The target is a DUF6292 domain-containing protein from Pseudonocardiaceae; the sequence shown may be one domain of it. The site consists mainly of strands and neighbouring loops.

Target sequence: MLLSGPDRLTTESVHEDPLLLRRALAGYVRAVADAVGVSEEGTSCEVADTVTAYVALSRRSPRFPGRDLMLLWSSRQGWTLSVETAPAEQPLLVSRLGGDAVPEPALVGRFVTQVVSAPDGGAWTPQPVRPARDHRDLRSRLERCVRPVVKQF

The binder is a 121-residue nanobody (VHH), starting as: QVQLVESGGGLVQAGGSLRLSCTASGYISSNSLMAWYRQAPGKERELVAAILGDGYTNYADSVKGRFTISRDNTKNTVSLQMDSLKPEDTAVYYCNASYVSRDDGDFYEFWGQGTQVTVSS

Numbering runs sequentially along each chain, without an antibody scheme. Every structure and binding effect here is computed, not measured. Each candidate makes swaps in the working design, the best binder so far.

## Candidate 1: G105F

Does G105F make this nanobody a weaker binder? Prediction: no, a stronger one.

In CDR3, glycine only grazes target L72, whereas phenylalanine rests against target L72 and P91. Covering this nonpolar patch probably explains the gain. G105F enters the working design.

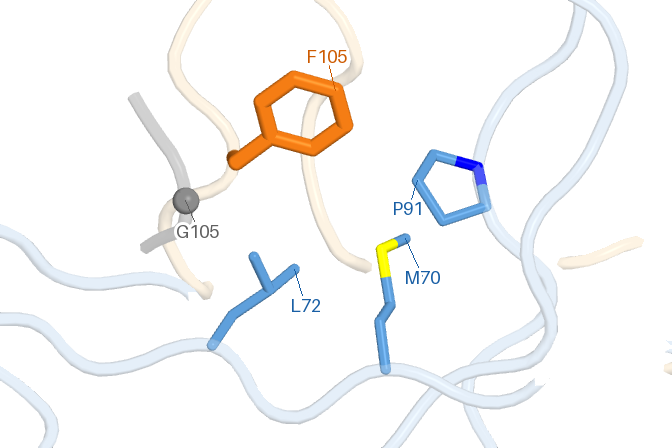
G105F near target M70, L72 and P91, with the old side chain gray, the new orange and target residues blue. Only one of the repeated predictions is pictured each time, with dashes for its possible hydrogen bonds; only those that persist from model to model count as bonds in the text.

## Candidate 2: N31Y+D106Q

What is the net effect of N31Y+D106Q on binding? Prediction: a large net loss.

In CDR1, tyrosine touches more of the target but gives up asparagine's hydrogen bond to the target Q90 backbone. In CDR3, glutamine lies against target T50 and T52, losing aspartate's hydrogen bond to target S74 and salt bridge with R76. Either swap could be responsible, and neither stays.

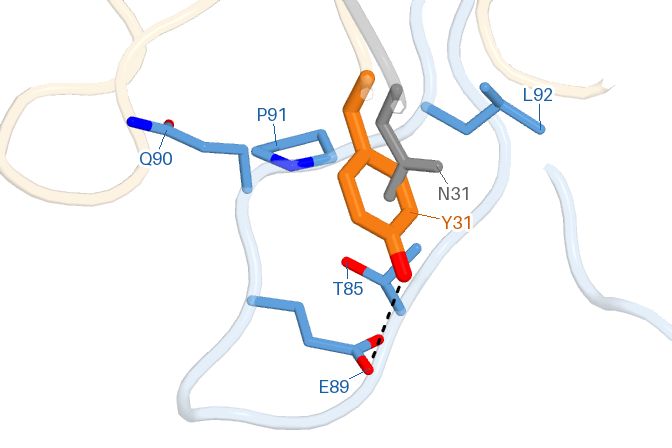
N31Y near target T85, E89, Q90, P91 and L92.

## Candidate 3: L33R

With L33R, would you call the result a stronger or weaker binder? Prediction: neither; comparable to before.

Leucine in CDR1 leans on target W124, while arginine merely brushes target L93. The leucine contact seems dispensable, or small rearrangements in CDR3 compensate. The working design keeps leucine.

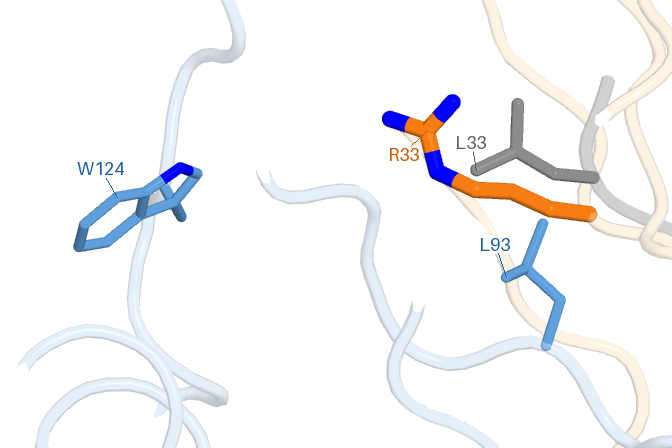
L33R with target L93 and W124.

## Candidate 4: L33G+V100L

Briefly: L33G+V100L and binding? Prediction: the pair greatly impairs it.

Glycine abandons target W124. In CDR3, leucine keeps valine's contact with target P91 and adds L72 and T80, but binder F105 leaves that proline. A gap at 33 or crowding at 100 could explain the loss. Both swaps are dropped.

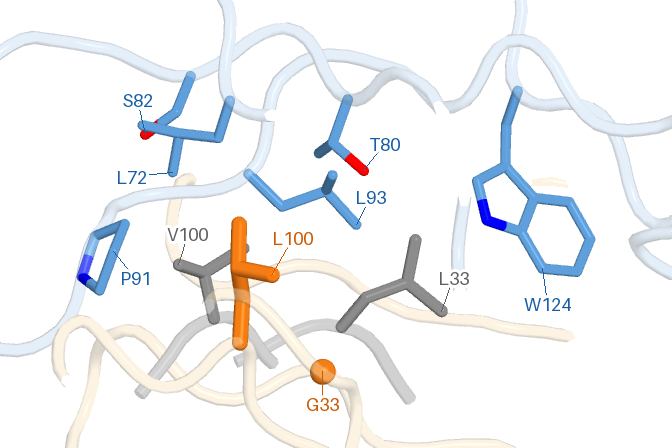
L33G+V100L with target L72, T80, P91, L93 and W124.

## Candidate 5: N58W+V100Y

Is complex formation favoured or disfavoured by N58W+V100Y? Prediction: strongly disfavoured.

In CDR2, tryptophan trades asparagine's hydrogen bond to the target backbone at W124 for one at D120. Tyrosine reaches target L72 as well as P91, the binder shifts, and its F105 loses both those partners. The rings may compete for one patch, though neither swap is isolated. Neither is kept.

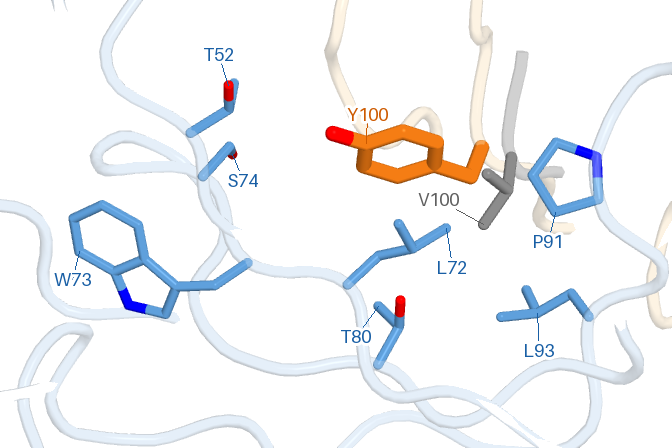
V100Y among target T52, L72, T80, P91 and L93.

## Candidate 6: G53M

Does the G53M variant lose affinity for the target? Prediction: yes, a great deal.

Methionine in CDR2 presses on target L92, which glycine hardly reaches. Yet two hydrogen bonds vanish: binder N31 to target E89, and binder R102 to the target A86 backbone. Perhaps the loop needs glycine's small size or flexibility. Glycine stays.

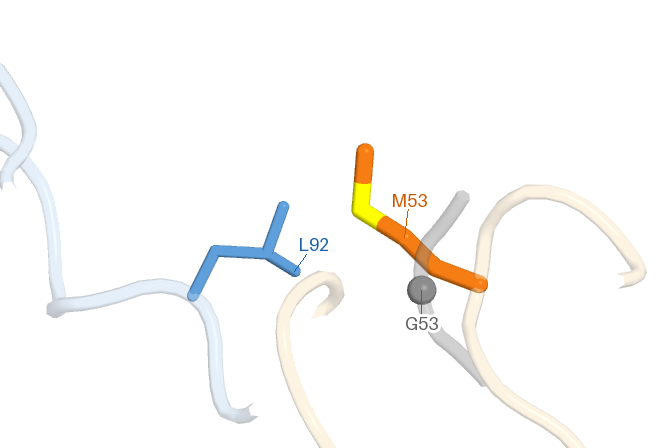
G53M beside target L92.

## Candidate 7: F105L

Does F105L weaken the binder? Prediction: no, binding is about unchanged.

Leucine holds on to target L72 but not P91, suggesting that a nonpolar side chain against L72 matters more than an aromatic ring. The working design retains phenylalanine.

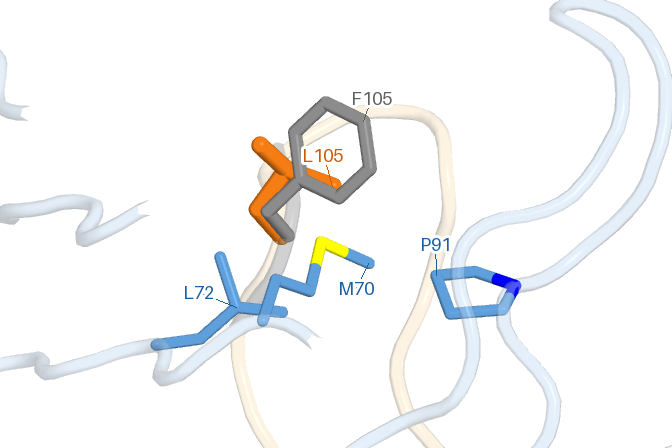
F105L near target M70, L72 and P91.

## Candidate 8: N58D

What is the net effect on binding when the working design takes N58D? Prediction: essentially none.

Asparagine touches target A123 and W124 and hydrogen-bonds to the latter's backbone; aspartate only skims target G122. The contacts do not explain why this costs so little. The swap is set aside.

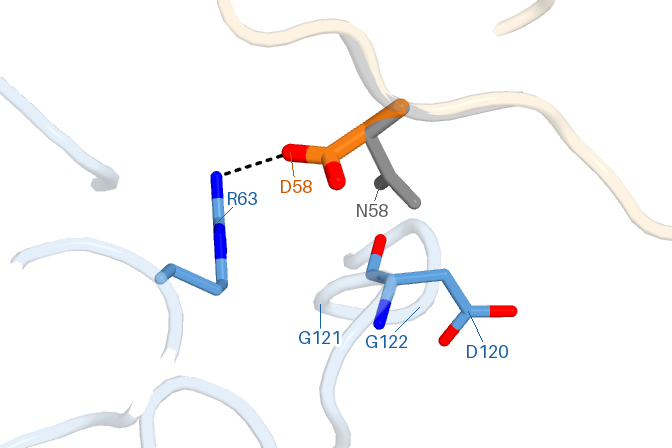
N58D near target R63, D120, G121 and G122, with the old binder overlaid on the new pose.

## Candidate 9: V100E

Would you call the V100E variant a stronger or weaker binder? Prediction: much weaker.

Valine touches target P91; glutamate adds target L72, T80 and L93, with hydrogen bonds to T80 and S82. These probably cannot repay the cost of burying a charge in largely nonpolar surroundings. Binder D54 also loses its salt bridge with target R63. Valine remains.

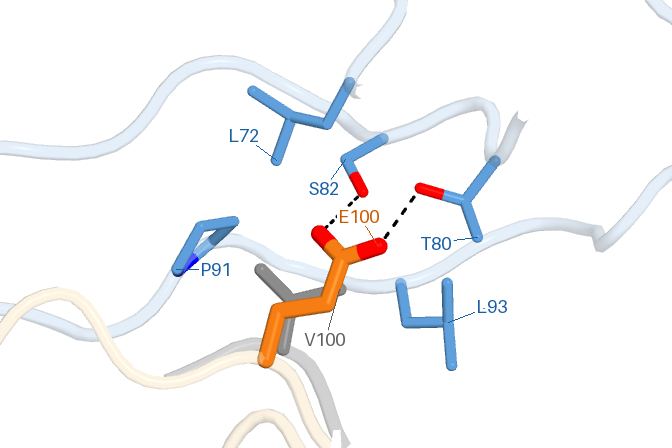
V100E among target L72, T80, S82, P91 and L93.

## Candidate 10: S29D+L33R

Briefly: S29D+L33R and binding? Prediction: the pair improves it.

In CDR1, aspartate sits against target Q90, as serine does. The binder shifts, and arginine exchanges leucine's contact with target W124 for one with L93, plus a hydrogen bond to the target V94 backbone. Since L33R alone changes little, the gain seems to need S29D, by itself or in partnership. Both join the working design.

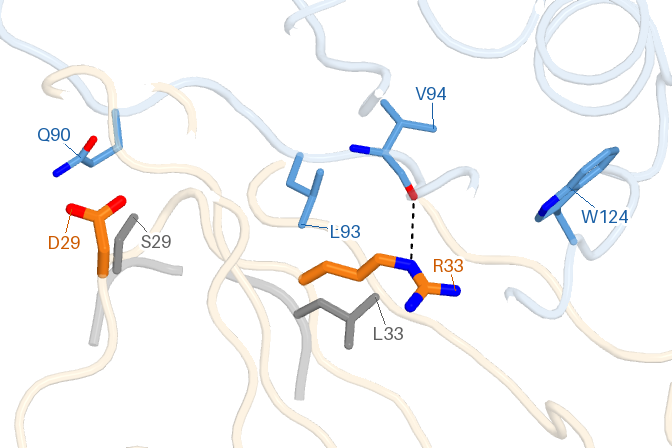
S29D+L33R with target Q90, L93, V94 and W124.

## Candidate 11: D106Y

Does D106Y favour or disfavour complex formation? Prediction: it disfavours it.

Tyrosine touches target S74 but forfeits aspartate's hydrogen bond there, its contact with target Q77 and its salt bridge with target R76. Together with candidate 2, this suggests that the negative charge matters. Aspartate stays.

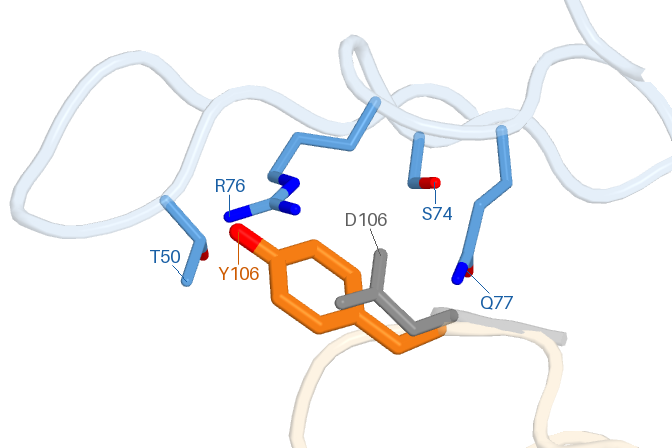
D106Y near target T50, S74, R76 and Q77.

## Candidate 12: N58Q

Does the N58Q variant lose affinity? Prediction: no, it gains affinity.

In the current arrangement, asparagine rests against target G121. Glutamine instead hydrogen-bonds to the target V94 backbone, which its extra methylene presumably brings within reach. N58Q is carried forward.

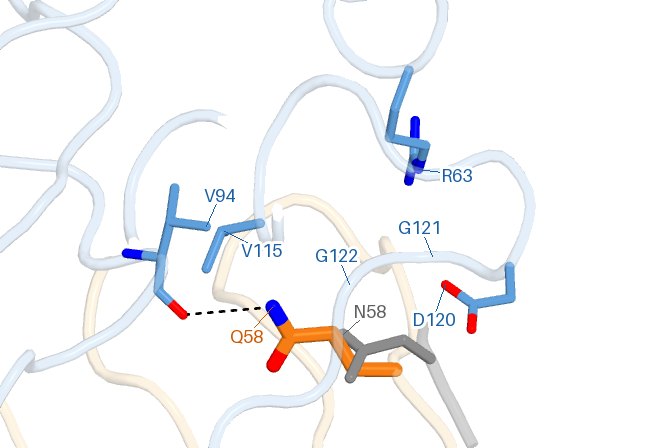
N58Q with target R63, V94, V115 and G121.

## Candidate 13: Y56F

Does Y56F make a weaker binder? Prediction: no, binding is much the same.

Either ring at this CDR2 position lies against target R63 and F64, so the hydroxyl appears unnecessary. The working design keeps tyrosine.

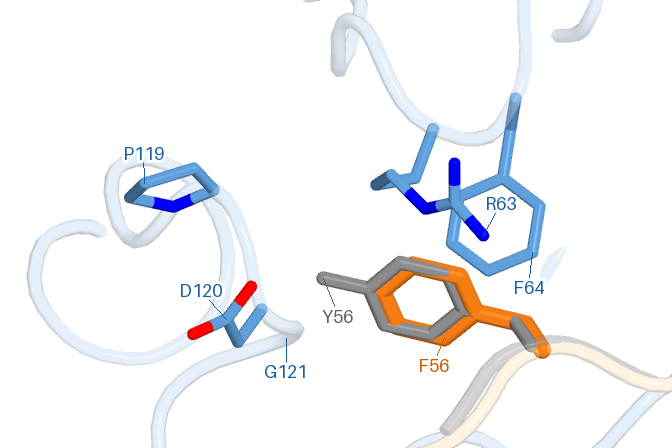
Y56F near target R63, F64 and D120.

## Candidate 14: Y59I

What net effect does Y59I have on binding? Prediction: no appreciable effect.

This CDR2 tyrosine grazes target A123, and isoleucine only brushes target D120 and A123. The position is probably too peripheral to matter much. The swap is not adopted.

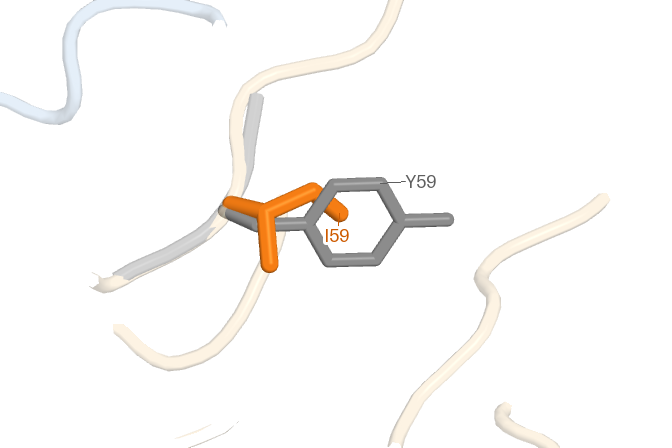
Y59I, with no target residue close enough to draw.

## Candidate 15: N31D

If N31D is made, is the binder stronger or weaker? Prediction: weaker.

Asparagine hydrogen-bonds to the target Q90 backbone, rests on target L92 and pairs backbone to backbone with target L93. Aspartate retains only a faint touch on L92, and binder D29 loses target Q90. A likely cause is that a carboxylate cannot donate the hydrogen bond an amide can. Asparagine remains.

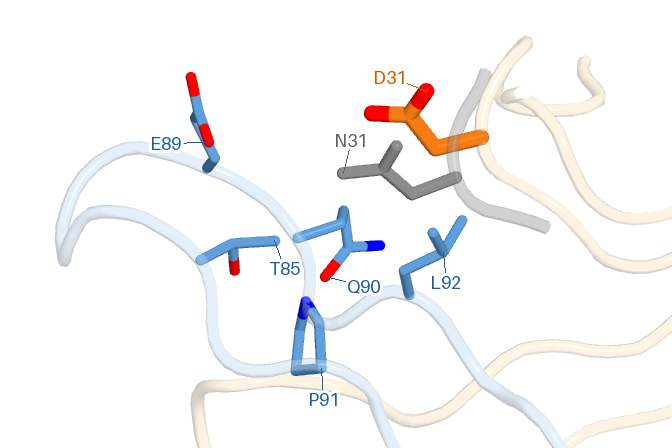
N31D near target T85, E89, Q90, P91 and L92.

## Candidate 16: G55R

Briefly: G55R and binding? Prediction: no real effect.

Glycine in CDR2 has no lasting target contact; arginine brings its positive charge near target R67. Binder Y56 gains a hydrogen bond to that residue, while binder N31 and L47 lose backbone hydrogen bonds. Gains and losses may cancel, and glycine is kept.

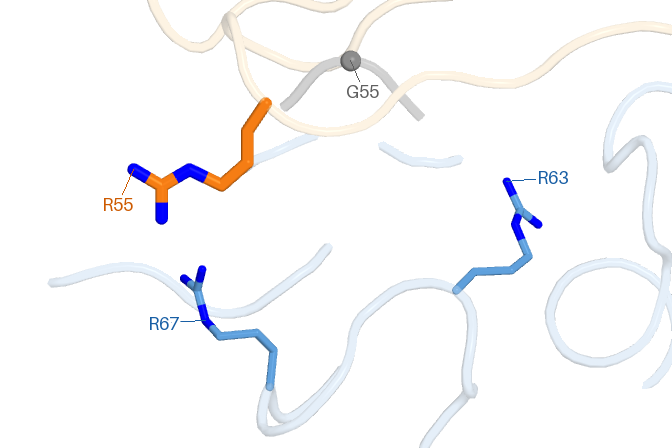
G55R near target R63 and R67.

## What the target wants

The best design is candidate 12, carrying S29D+L33R+N58Q+G105F. It is predicted to bind far better than the start, with a confidently modelled interface.

Final sequence: QVQLVESGGGLVQAGGSLRLSCTASGYIDSNSRMAWYRQAPGKERELVAAILGDGYTQYADSVKGRFTISRDNTKNTVSLQMDSLKPEDTAVYYCNASYVSRDDFDFYEFWGQGTQVTVSS

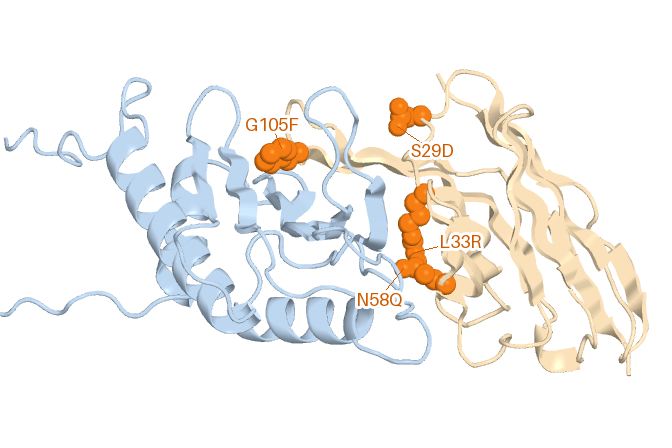
The whole final complex, with the target pale blue, the binder pale orange and side chains that differ from the start as orange spheres.

In the binder's CDR3, the predictions favour a sizeable nonpolar residue at 105 against target L72, compact valine at 100, and aspartate at 106 facing target S74 and R76. Binder R102 hydrogen-bonds along the target's T85 to Q90 loop, and binder F107 covers target Q77, T80, L93 and R96, although neither is varied here.

Along the target's Q90 to V94 stretch, they favour binder side chains that hydrogen-bond to backbone: asparagine at 31, glutamine at 58, and arginine at 33 when accompanied by aspartate at 29. Either tyrosine or phenylalanine serves at binder position 56, while 55 and 59 tolerate the swaps tried.

The predictions argue against aspartate at 31, methionine at 53, glutamate at 100 and losing the acid at 106. Extra bulk at 100 is also suspect, though leucine and tyrosine appear there only in paired swaps. At this site, suitable chemistry seems to matter more than touching more residues.